# Mutating a minibinder against 6-phosphogluconolactonase

How can a small protein hold a surface that mixes exposed backbone, oily side chains and charges of both signs? It has to cover the nonpolar parts while replacing the hydrogen bonds that polar groups make with water. That is the problem posed by this site on 6-phosphogluconolactonase from an unclassified Candidatus Peregrinibacteria organism.

Target sequence: MVLKTFQNVPIFINETINFIVELSKTEKISRIGLSGGTTPKPIYEKLARNTEINFRNIEFYQVDERYIDKNHPDSNYKMIFESLIAPIAPKLKEFYYFDTTLEITDCLEKYEKILKQIPQQSFDLIILGIGKDGHTASLFPNSKMLAETEKLTAHTQTQKFAVKDRLTITFPMIMKSKNLLLLLQGKDKKKTLDAFLNSNKTTNEFPAKKLLEHNNLQVFYCEA

Starting 64-residue binder: MRLRSDDPLVRLIEEARRQGRSDPATRTAAGRRAFARAMLARQPDFEGQDPDDIILAVEYWLRQ

In silico complex, binder last:
């Protein structure tokens, strides 16, 4: 595990972009998983303007989604599409996402088929965050889906955050990724970072702790 | 679901920018979306892709 801490937002964004660019040069990145949230949004916006990455070779995949209309302000699709996908659309290979127009079971089955076509079911990079309760993606504390060993997608629920029904990739999918980039931002995430690194909480109590078992985890924390 | 960038999408974006450069309708968000929808309606279907994704991509590039 590598931890980098940044004191200002511009440096945090630039160093995150530099990491992705350098990784693309050394590992021929072609498949990237994208989370939503306020932390990655400015990173996606700046990534979209990057001239060193050859987007024609890159397939982007949604990590998780709120089960809501994709045009709703709370949709991860909406944020990712506007900040990254639309700006790079003429030079992108593909963008895959959860089809929330379908019933939940059908939505998950459709996305599972897409993910199963990926060689070794392995992304090259996944960009993740941590919630204050320790969730990552939409894998919440005490969810039965934390124990999933085979399925690549799951339906989960949260009582603490907007939109109860969530669609997510699972730990079998996340842990097969070649690289994990975990982003935290703000003073209000300092206790979350401490609990992630130093607490004795289980994966059931703090799901993001599973990521510490990964051999290629990068953790970028911006104090501002 | 997916958005795929290929020659039809690239050509549609380029043509929409060319035609929209001088069209006053593209000065507003609503006008750009209507223009993008009209441009898509004159094309063969983008097989396996949501028309709204194509419209949103074209709308974005009309602003640029």
């Amino acid at each position: 595990m590598v931890l980098k801490t940044f004191q200002n937002v511009p440096i945090f964004i630039n160093e995150t972009i530099n990491f992705i660019v350098e990784l693309s040069k050394t590992e021929k990145i072609s498949r990237i998983g994208l989370s939503g949230g306020t932390t990655p949004k400015p990173i996606y916006e700046k990534l979209a303007r990057n001239t060193e990455i050859n987007f024609r070779n890159i397939e982007f995949y949604q990590v998780d989604e709120r089960y809501i209309d994709k045009n709703h302000p709370d949709s991860n699709y909406k944020m990712i599409f506007e900040s990254l996908i639309a700006p790079i659309a003429p030079k992108l290979k593909e963008f895959y996402y959860f089809d929330t127009t379908l019933e939940i079971t059908d939505c998950l089955e459709k996305y599972e088929k897409i993910l199963k076509q990926i060689p070794q079911q392995s992304f090259d990079l996944i960009i993740l965050g941590i919630g204050k309760d320790g969730h990552t993606a939409s894998l919440f504390p005490n969810s039965k889906m934390l124990a999933e060993t085979e399925k690549l997608t799951a339906h989960t629920q949260t009582q603490k955050f907007a939109v109860k029904d969530r669609l997510t990739i699972t730990f079998p999918m996340i842990m097969k990724s070649k690289n994990l980039l975990l982003l935290l931002q703000g003073k209000d995430k300092k206790k979350t970072l401490d609990a992630f690194l130093n607490s004795n909480k289980t994966t059931n109590e703090f799901p993001a702790k599973k990521l510490l078992e990964h051999n290629n985890l990068q953790v970028f924390y911006c104090e501002a | 679901m997916r958005l795929r960038s290929d020659d039809p999408l690239v050509r549609l974006i380029e043509e929409a920018r060319r035609q929209g450069r001088s069209d006053p309708a593209t000065r507003t968000a609503a006008g750009r979306r209507a223009f993008a929808r009209a441009m898509l309606a004159r094309q063969p279907d983008f097989e396996g892709q949501d028309p709204d994704d194509i419209i949103l991509a074209v709308e974005y590039w009309l602003r640029q």

The structures and binding effects described here are all computed, and none has been measured. Each step mutates the binder and is compared with the working design, the best one up to that point.

## Trp61→Phe

Binder Trp61, in the third helix, rests against the target's Pro87 and Pro90 and hydrogen-bonds to the backbone of Ala86. Can a smaller aromatic ring stand in?

Result: The modelled interface deteriorates sharply, and no reliable pose emerges. Phenylalanine lacks the indole NH and offers less surface, either of which could matter. Trp61 stays.

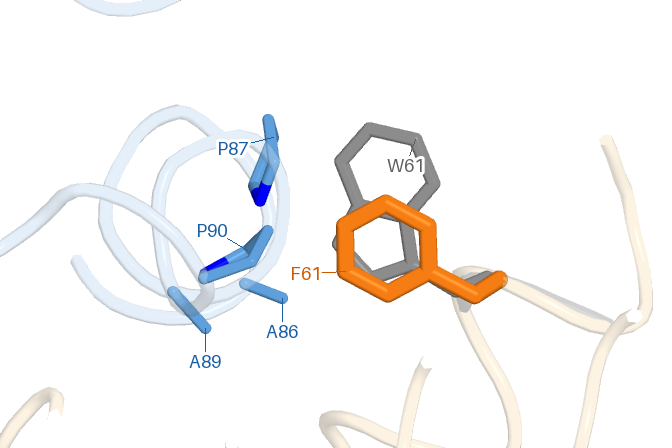
Trp61→Phe laid onto the earlier pose near Ala86, Pro87 and Pro90, with the old side chain gray, the new one orange and target residues blue. Each close-up shows one of several predicted models, with close polar atoms joined by dashes; the text follows the consensus of the predictions, so the two can differ.

## Trp61→Gly

What if glycine replaces that same tryptophan, removing the side chain from the target's prolines?

Result: The modelled interface deteriorates, and the binder's placement is uncertain. Losing the ring and its hydrogen bond is the likely cause, though that leaves unexplained why glycine costs less than phenylalanine. Trp61 is kept.

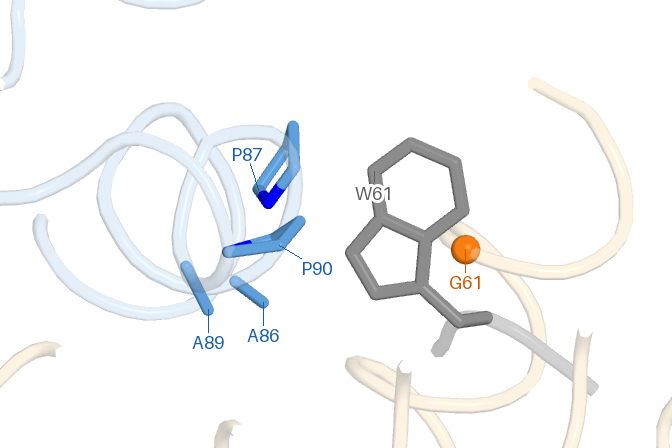
Trp61→Gly beside target Ala86, Pro87 and Pro90.

## Leu3→Trp and Ser5→Ala

Leu3, on the binder's first strand, touches target Phe81 and pairs its backbone with Phe95. Ser5, in the following loop, hydrogen-bonds to the target backbone at Ala89, Pro90, Leu92 and Lys93. How do tryptophan and alanine fare here?

Result: With this pair the modelled interface deteriorates, leaving no dependable pose. Tryptophan may be too bulky, or the serine hydroxyl may be missed; the effects cannot be separated. Neither mutation is kept.

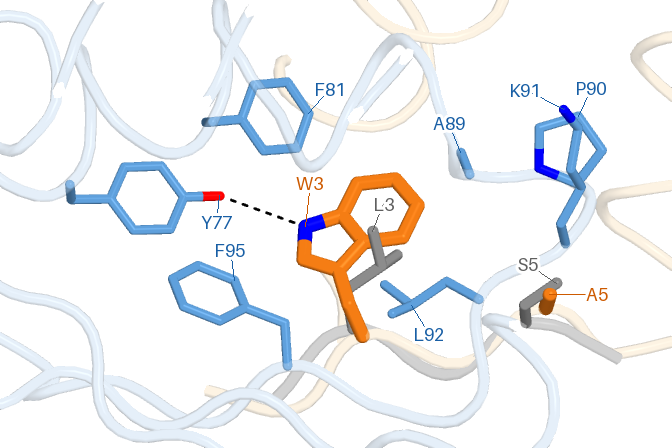
Leu3→Trp and Ser5→Ala near target Phe81, Ala89, Leu92 and Phe95.

## Asp50→Gly

Asp50, in a binder loop, forms a salt bridge with target Lys70. What does glycine do in its place?

Result: The modelled interface deteriorates greatly, and the binding arrangement becomes unclear. The lost charge pair is a plausible reason, as is a more flexible loop. Asp50 remains.

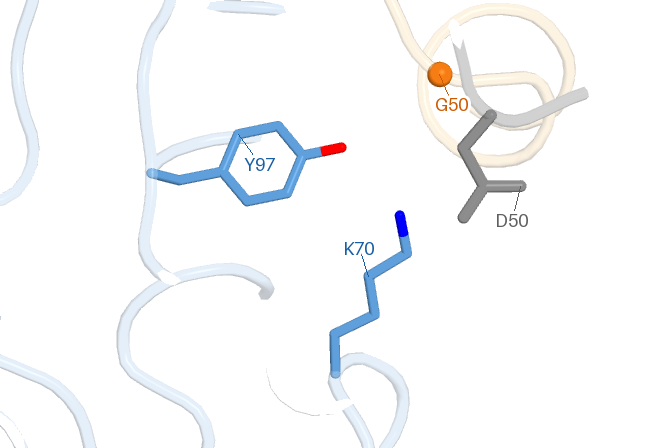
Asp50→Gly with target Lys70 and Tyr97.

## Leu56→Arg

Binder Leu56, in the third helix, leans against target Phe81. How does a long, positively charged side chain compare?

Result: The modelled interface improves. Arginine still touches target Phe81, reaches Tyr77 and hydrogen-bonds to Asn71. Its carbon chain probably does the leucine's job while its tip finds a polar partner. Arg56 joins the working design.

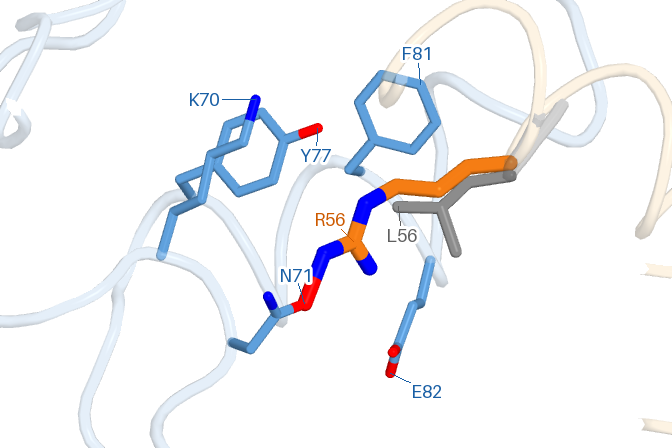
Leu56→Arg among target Asn71, Tyr77, Phe81 and Glu82.

## Leu3→Phe and Ser5→Thr

The binder's Leu3 still meets target Phe81 and Phe95, and Ser5 still bonds to the backbone from Ala89 to Lys93. What happens with phenylalanine and threonine?

Result: Together they improve the modelled interface. Phe3 keeps the strand pairing and nestles among target Phe81, Ile85, Ala89, Leu92 and Phe95. Thr5 retains backbone bonds to target Ala89, Leu92 and Lys93 and adds a hydrogen bond to the target's own Arg56. Fuller nonpolar packing with a preserved hydroxyl may explain the gain, but neither mutation can be credited alone. Both are carried forward.

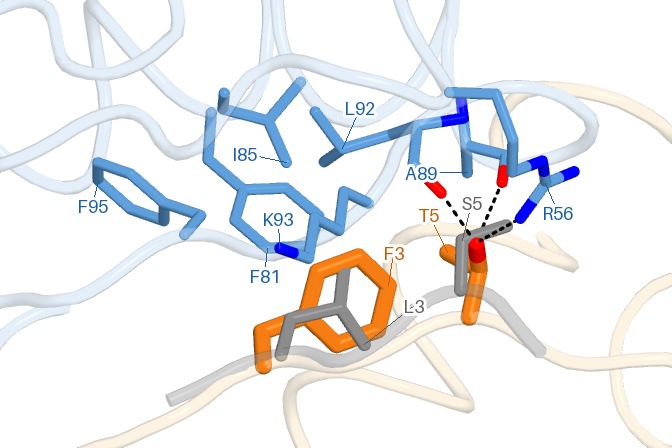
Leu3→Phe and Ser5→Thr with target Arg56, Phe81, Ile85, Ala89 and Leu92.

## Asp53→Glu and Tyr60→His

In the binder's third helix, Asp53 makes a salt bridge with target Lys70, hydrogen-bonds to Tyr77 and Tyr97, and touches Phe81. Binder Tyr60 covers target Ala86 and Pro87. What comes of a longer acid and a smaller, more polar ring?

Result: A large deterioration of the modelled interface follows, with no trustworthy pose. Glutamate might overshoot its partners, or histidine might cover the nonpolar patch poorly. Both mutations are dropped, with the cause unresolved.

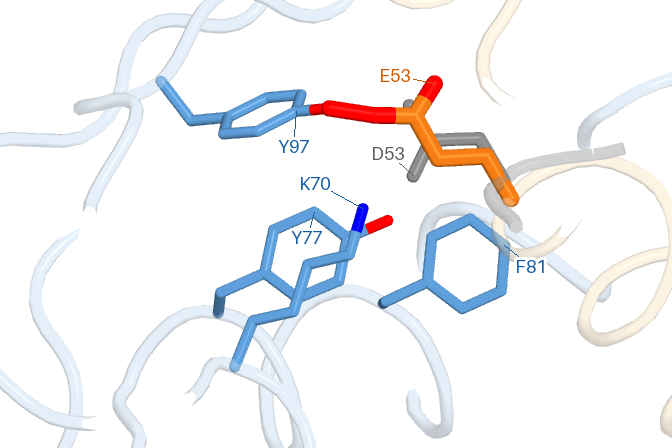
Asp53→Glu near target Lys70, Tyr77, Phe81 and Tyr97.

## Phe3→Tyr

Binder Phe3 sits among target Phe81, Ile85, Ala89, Leu92 and Phe95. What does adding a hydroxyl to its ring do?

Result: The modelled interface deteriorates severely, and the binder finds no convincing position. The hydroxyl probably lacks room or a hydrogen-bonding partner in these oily surroundings. Phe3 is retained.

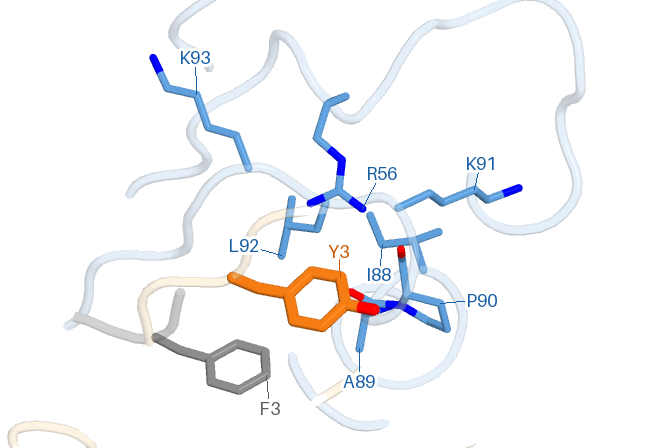
Phe3→Tyr laid onto the earlier pose near target Ile88, Ala89 and Leu92.

## Arg56→Glu

In the working design, binder Arg56 contacts target Asn71, Tyr77 and Phe81 and forms a salt bridge with Glu82, but also lies near positively charged Lys78. What follows from reversing its charge?

Result: The modelled interface deteriorates steeply, and the pose cannot be trusted. Repulsion from target Glu82 may outweigh any attraction to Lys78, and glutamate offers Phe81 less nonpolar surface than leucine or arginine. The arginine stays.

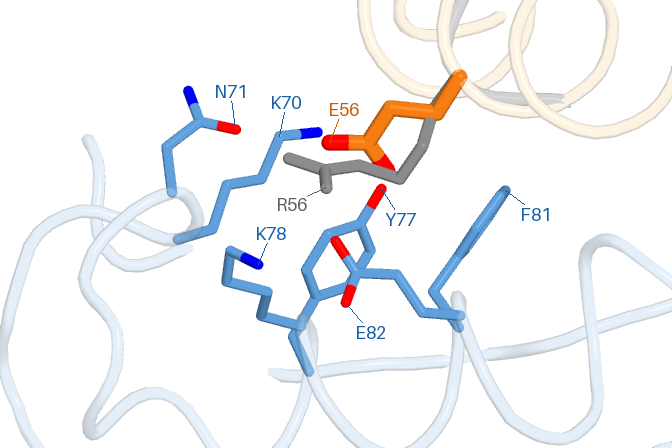
Arg56→Glu laid onto the earlier pose near target Tyr77, Lys78, Phe81 and Glu82.

## Thr5→Phe

Binder Thr5 hydrogen-bonds to the target's Arg56 and to its backbone at Ala89, Leu92 and Lys93. Can an aromatic ring serve here?

Result: The modelled interface deteriorates. Phe5 lies along target Pro90 to Lys93 and bonds backbone to backbone with Leu92 and Lys93, but the side-chain hydrogen bonds disappear. Elsewhere, binder Arg2 gains contact with target Glu94, and binder Asp52 bonds to target Asn71. These additions apparently fail to repay the lost hydroxyl, and Thr5 is kept.

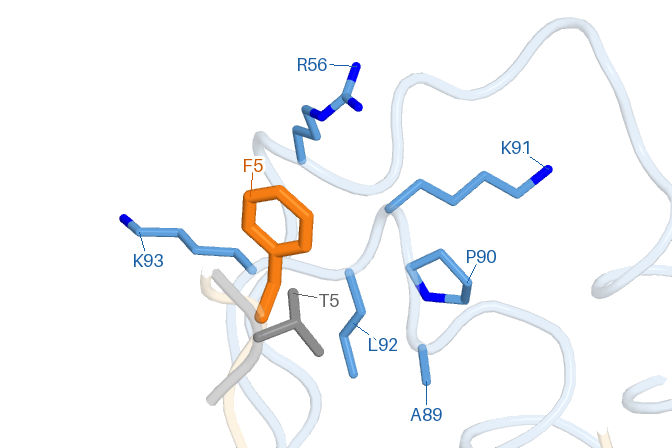
Thr5→Phe beside target Arg56 and the stretch from Ala89 to Lys93.

## Asp53→Thr

Binder Asp53 engages target Lys70, Tyr77, Phe81 and Tyr97. How does a neutral hydroxyl compare with its carboxylate?

Result: The modelled interface deteriorates heavily. Thr53 still bonds to both tyrosines and touches Phe81, but has no salt bridge. Binder Asp52 now pairs with target Lys70 and binder Asp50 bonds to target Tyr97, while binder Ile13 leaves target Pro90. This suggests that the charge matters at this exact position and that neighbours cannot substitute. Asp53 remains.

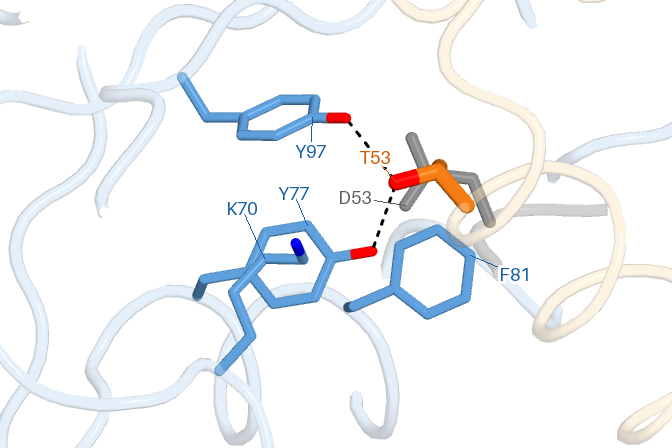
Asp53→Thr with target Lys70, Tyr77, Phe81 and Tyr97.

## Met1→Val and Trp61→Met

Binder Met1 pairs its backbone with target Tyr97 and touches both Tyr97 and Asp99. Binder Trp61 meets target Ala86, Pro87 and Pro90. What do valine and methionine make of these positions?

Result: Here the modelled interface deteriorates by a wide margin. Val1 keeps the same contacts. Met61 reaches both prolines but loses the Ala86 hydrogen bond, and binder Ile13 slips off target Pro90. The earlier tryptophan mutations make position 61 the likelier cause, though valine may contribute. Neither mutation is adopted.

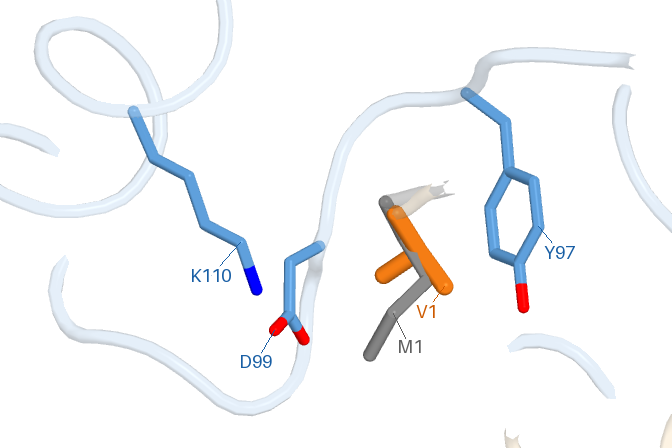
Met1→Val near target Tyr97, Asp99 and Lys110.

## Met1→Leu and Trp61→Tyr

With binder Met1 against target Tyr97 and Asp99, and Trp61 bonded to target Ala86 beside the prolines, how do leucine and a hydroxyl-bearing ring perform?

Result: The modelled interface deteriorates drastically, with no settled pose. Tyrosine can donate a hydrogen bond, but perhaps not from where the indole does. Leucine's share is unknown, and both are discarded.

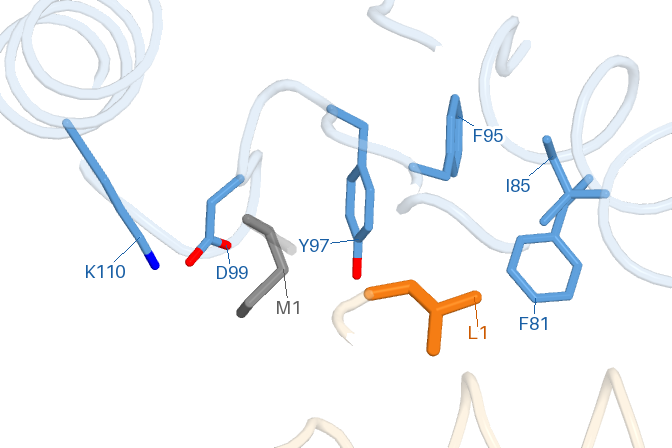
Met1→Leu laid onto the earlier pose near target Phe95, Tyr97 and Asp99.

## Pro8→Arg

Pro8, in the binder's first helix, has no consistent contact with the target. What happens when it becomes arginine?

Result: The modelled interface improves greatly, although Arg8 makes no lasting contact either. Binder Thr5 gains contact with target Pro90, and binder Ile13 with target Ala89. Meanwhile, Phe3 stops packing against target Phe95, Thr5 loses its bond to target Leu92, and Asp52 leaves target Lys70. These shifts do not explain the gain; an effect on the binder's own shape or charge is possible. Arg8 enters the working design.

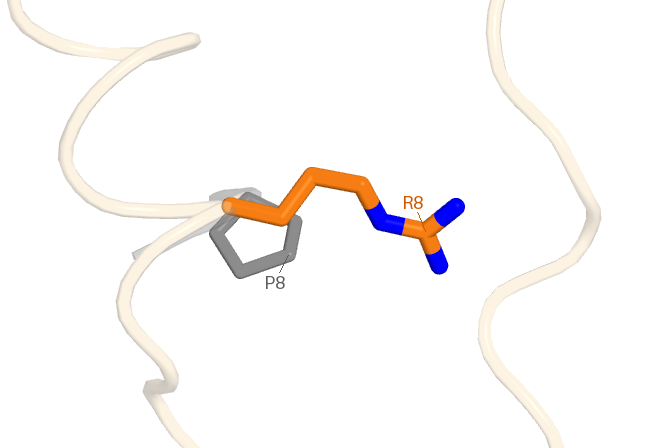
Pro8→Arg, with no target residue close enough to be drawn.

## Tyr60→Phe

Binder Tyr60 lies over target Ala86 and Pro87. What does removing its hydroxyl do?

Result: The modelled interface is essentially unchanged. Phe60 covers the same residues, suggesting that the ring does the work. The working design keeps Tyr60.

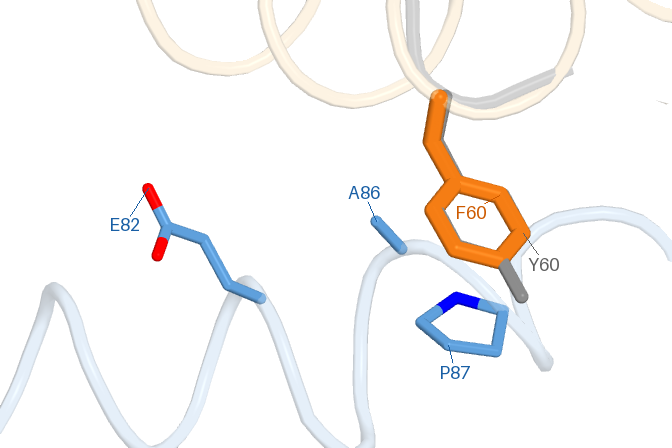
Tyr60→Phe beside target Glu82, Ala86 and Pro87.

## The best design and what the target wants

The best design carries Leu3→Phe, Ser5→Thr, Pro8→Arg and Leu56→Arg. Its interface is confidently predicted and, in the model, far better than the starting one.

Final sequence: MRFRTDDRLVRLIEEARRQGRSDPATRTAAGRRAFARAMLARQPDFEGQDPDDIIRAVEYWLRQ

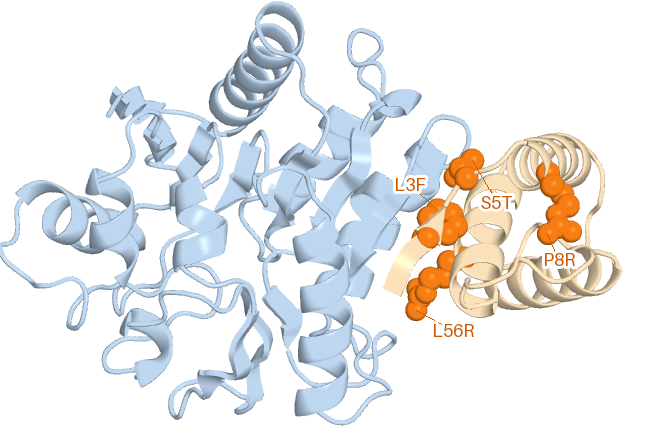
The whole final complex, with the target pale blue, the binder pale orange and the side chains that differ from the start as orange spheres.

The predictions favor a binder strand paired with target Phe95 and Tyr97, with phenylalanine at position 3 against the nonpolar patch around target Phe81 and Ile85. They favor a small hydroxyl-bearing residue at 5, facing the target's exposed backbone. Tyrosine at 3 and phenylalanine at 5 are best avoided.

Around the binder's third helix, they favor aspartates at 50 and 53 for target Lys70, and arginine at 56 to lie across target Tyr77 and Phe81 and reach Asn71 and Glu82. Removing either acid, or placing one at 56, carries a large predicted cost.

Over the target's prolines, tyrosine and phenylalanine do about equally well at binder position 60, whereas every design lacking Trp61 fares worse. The predictions also favor arginine over proline at binder position 8, so residues outside the contact surface deserve attention too.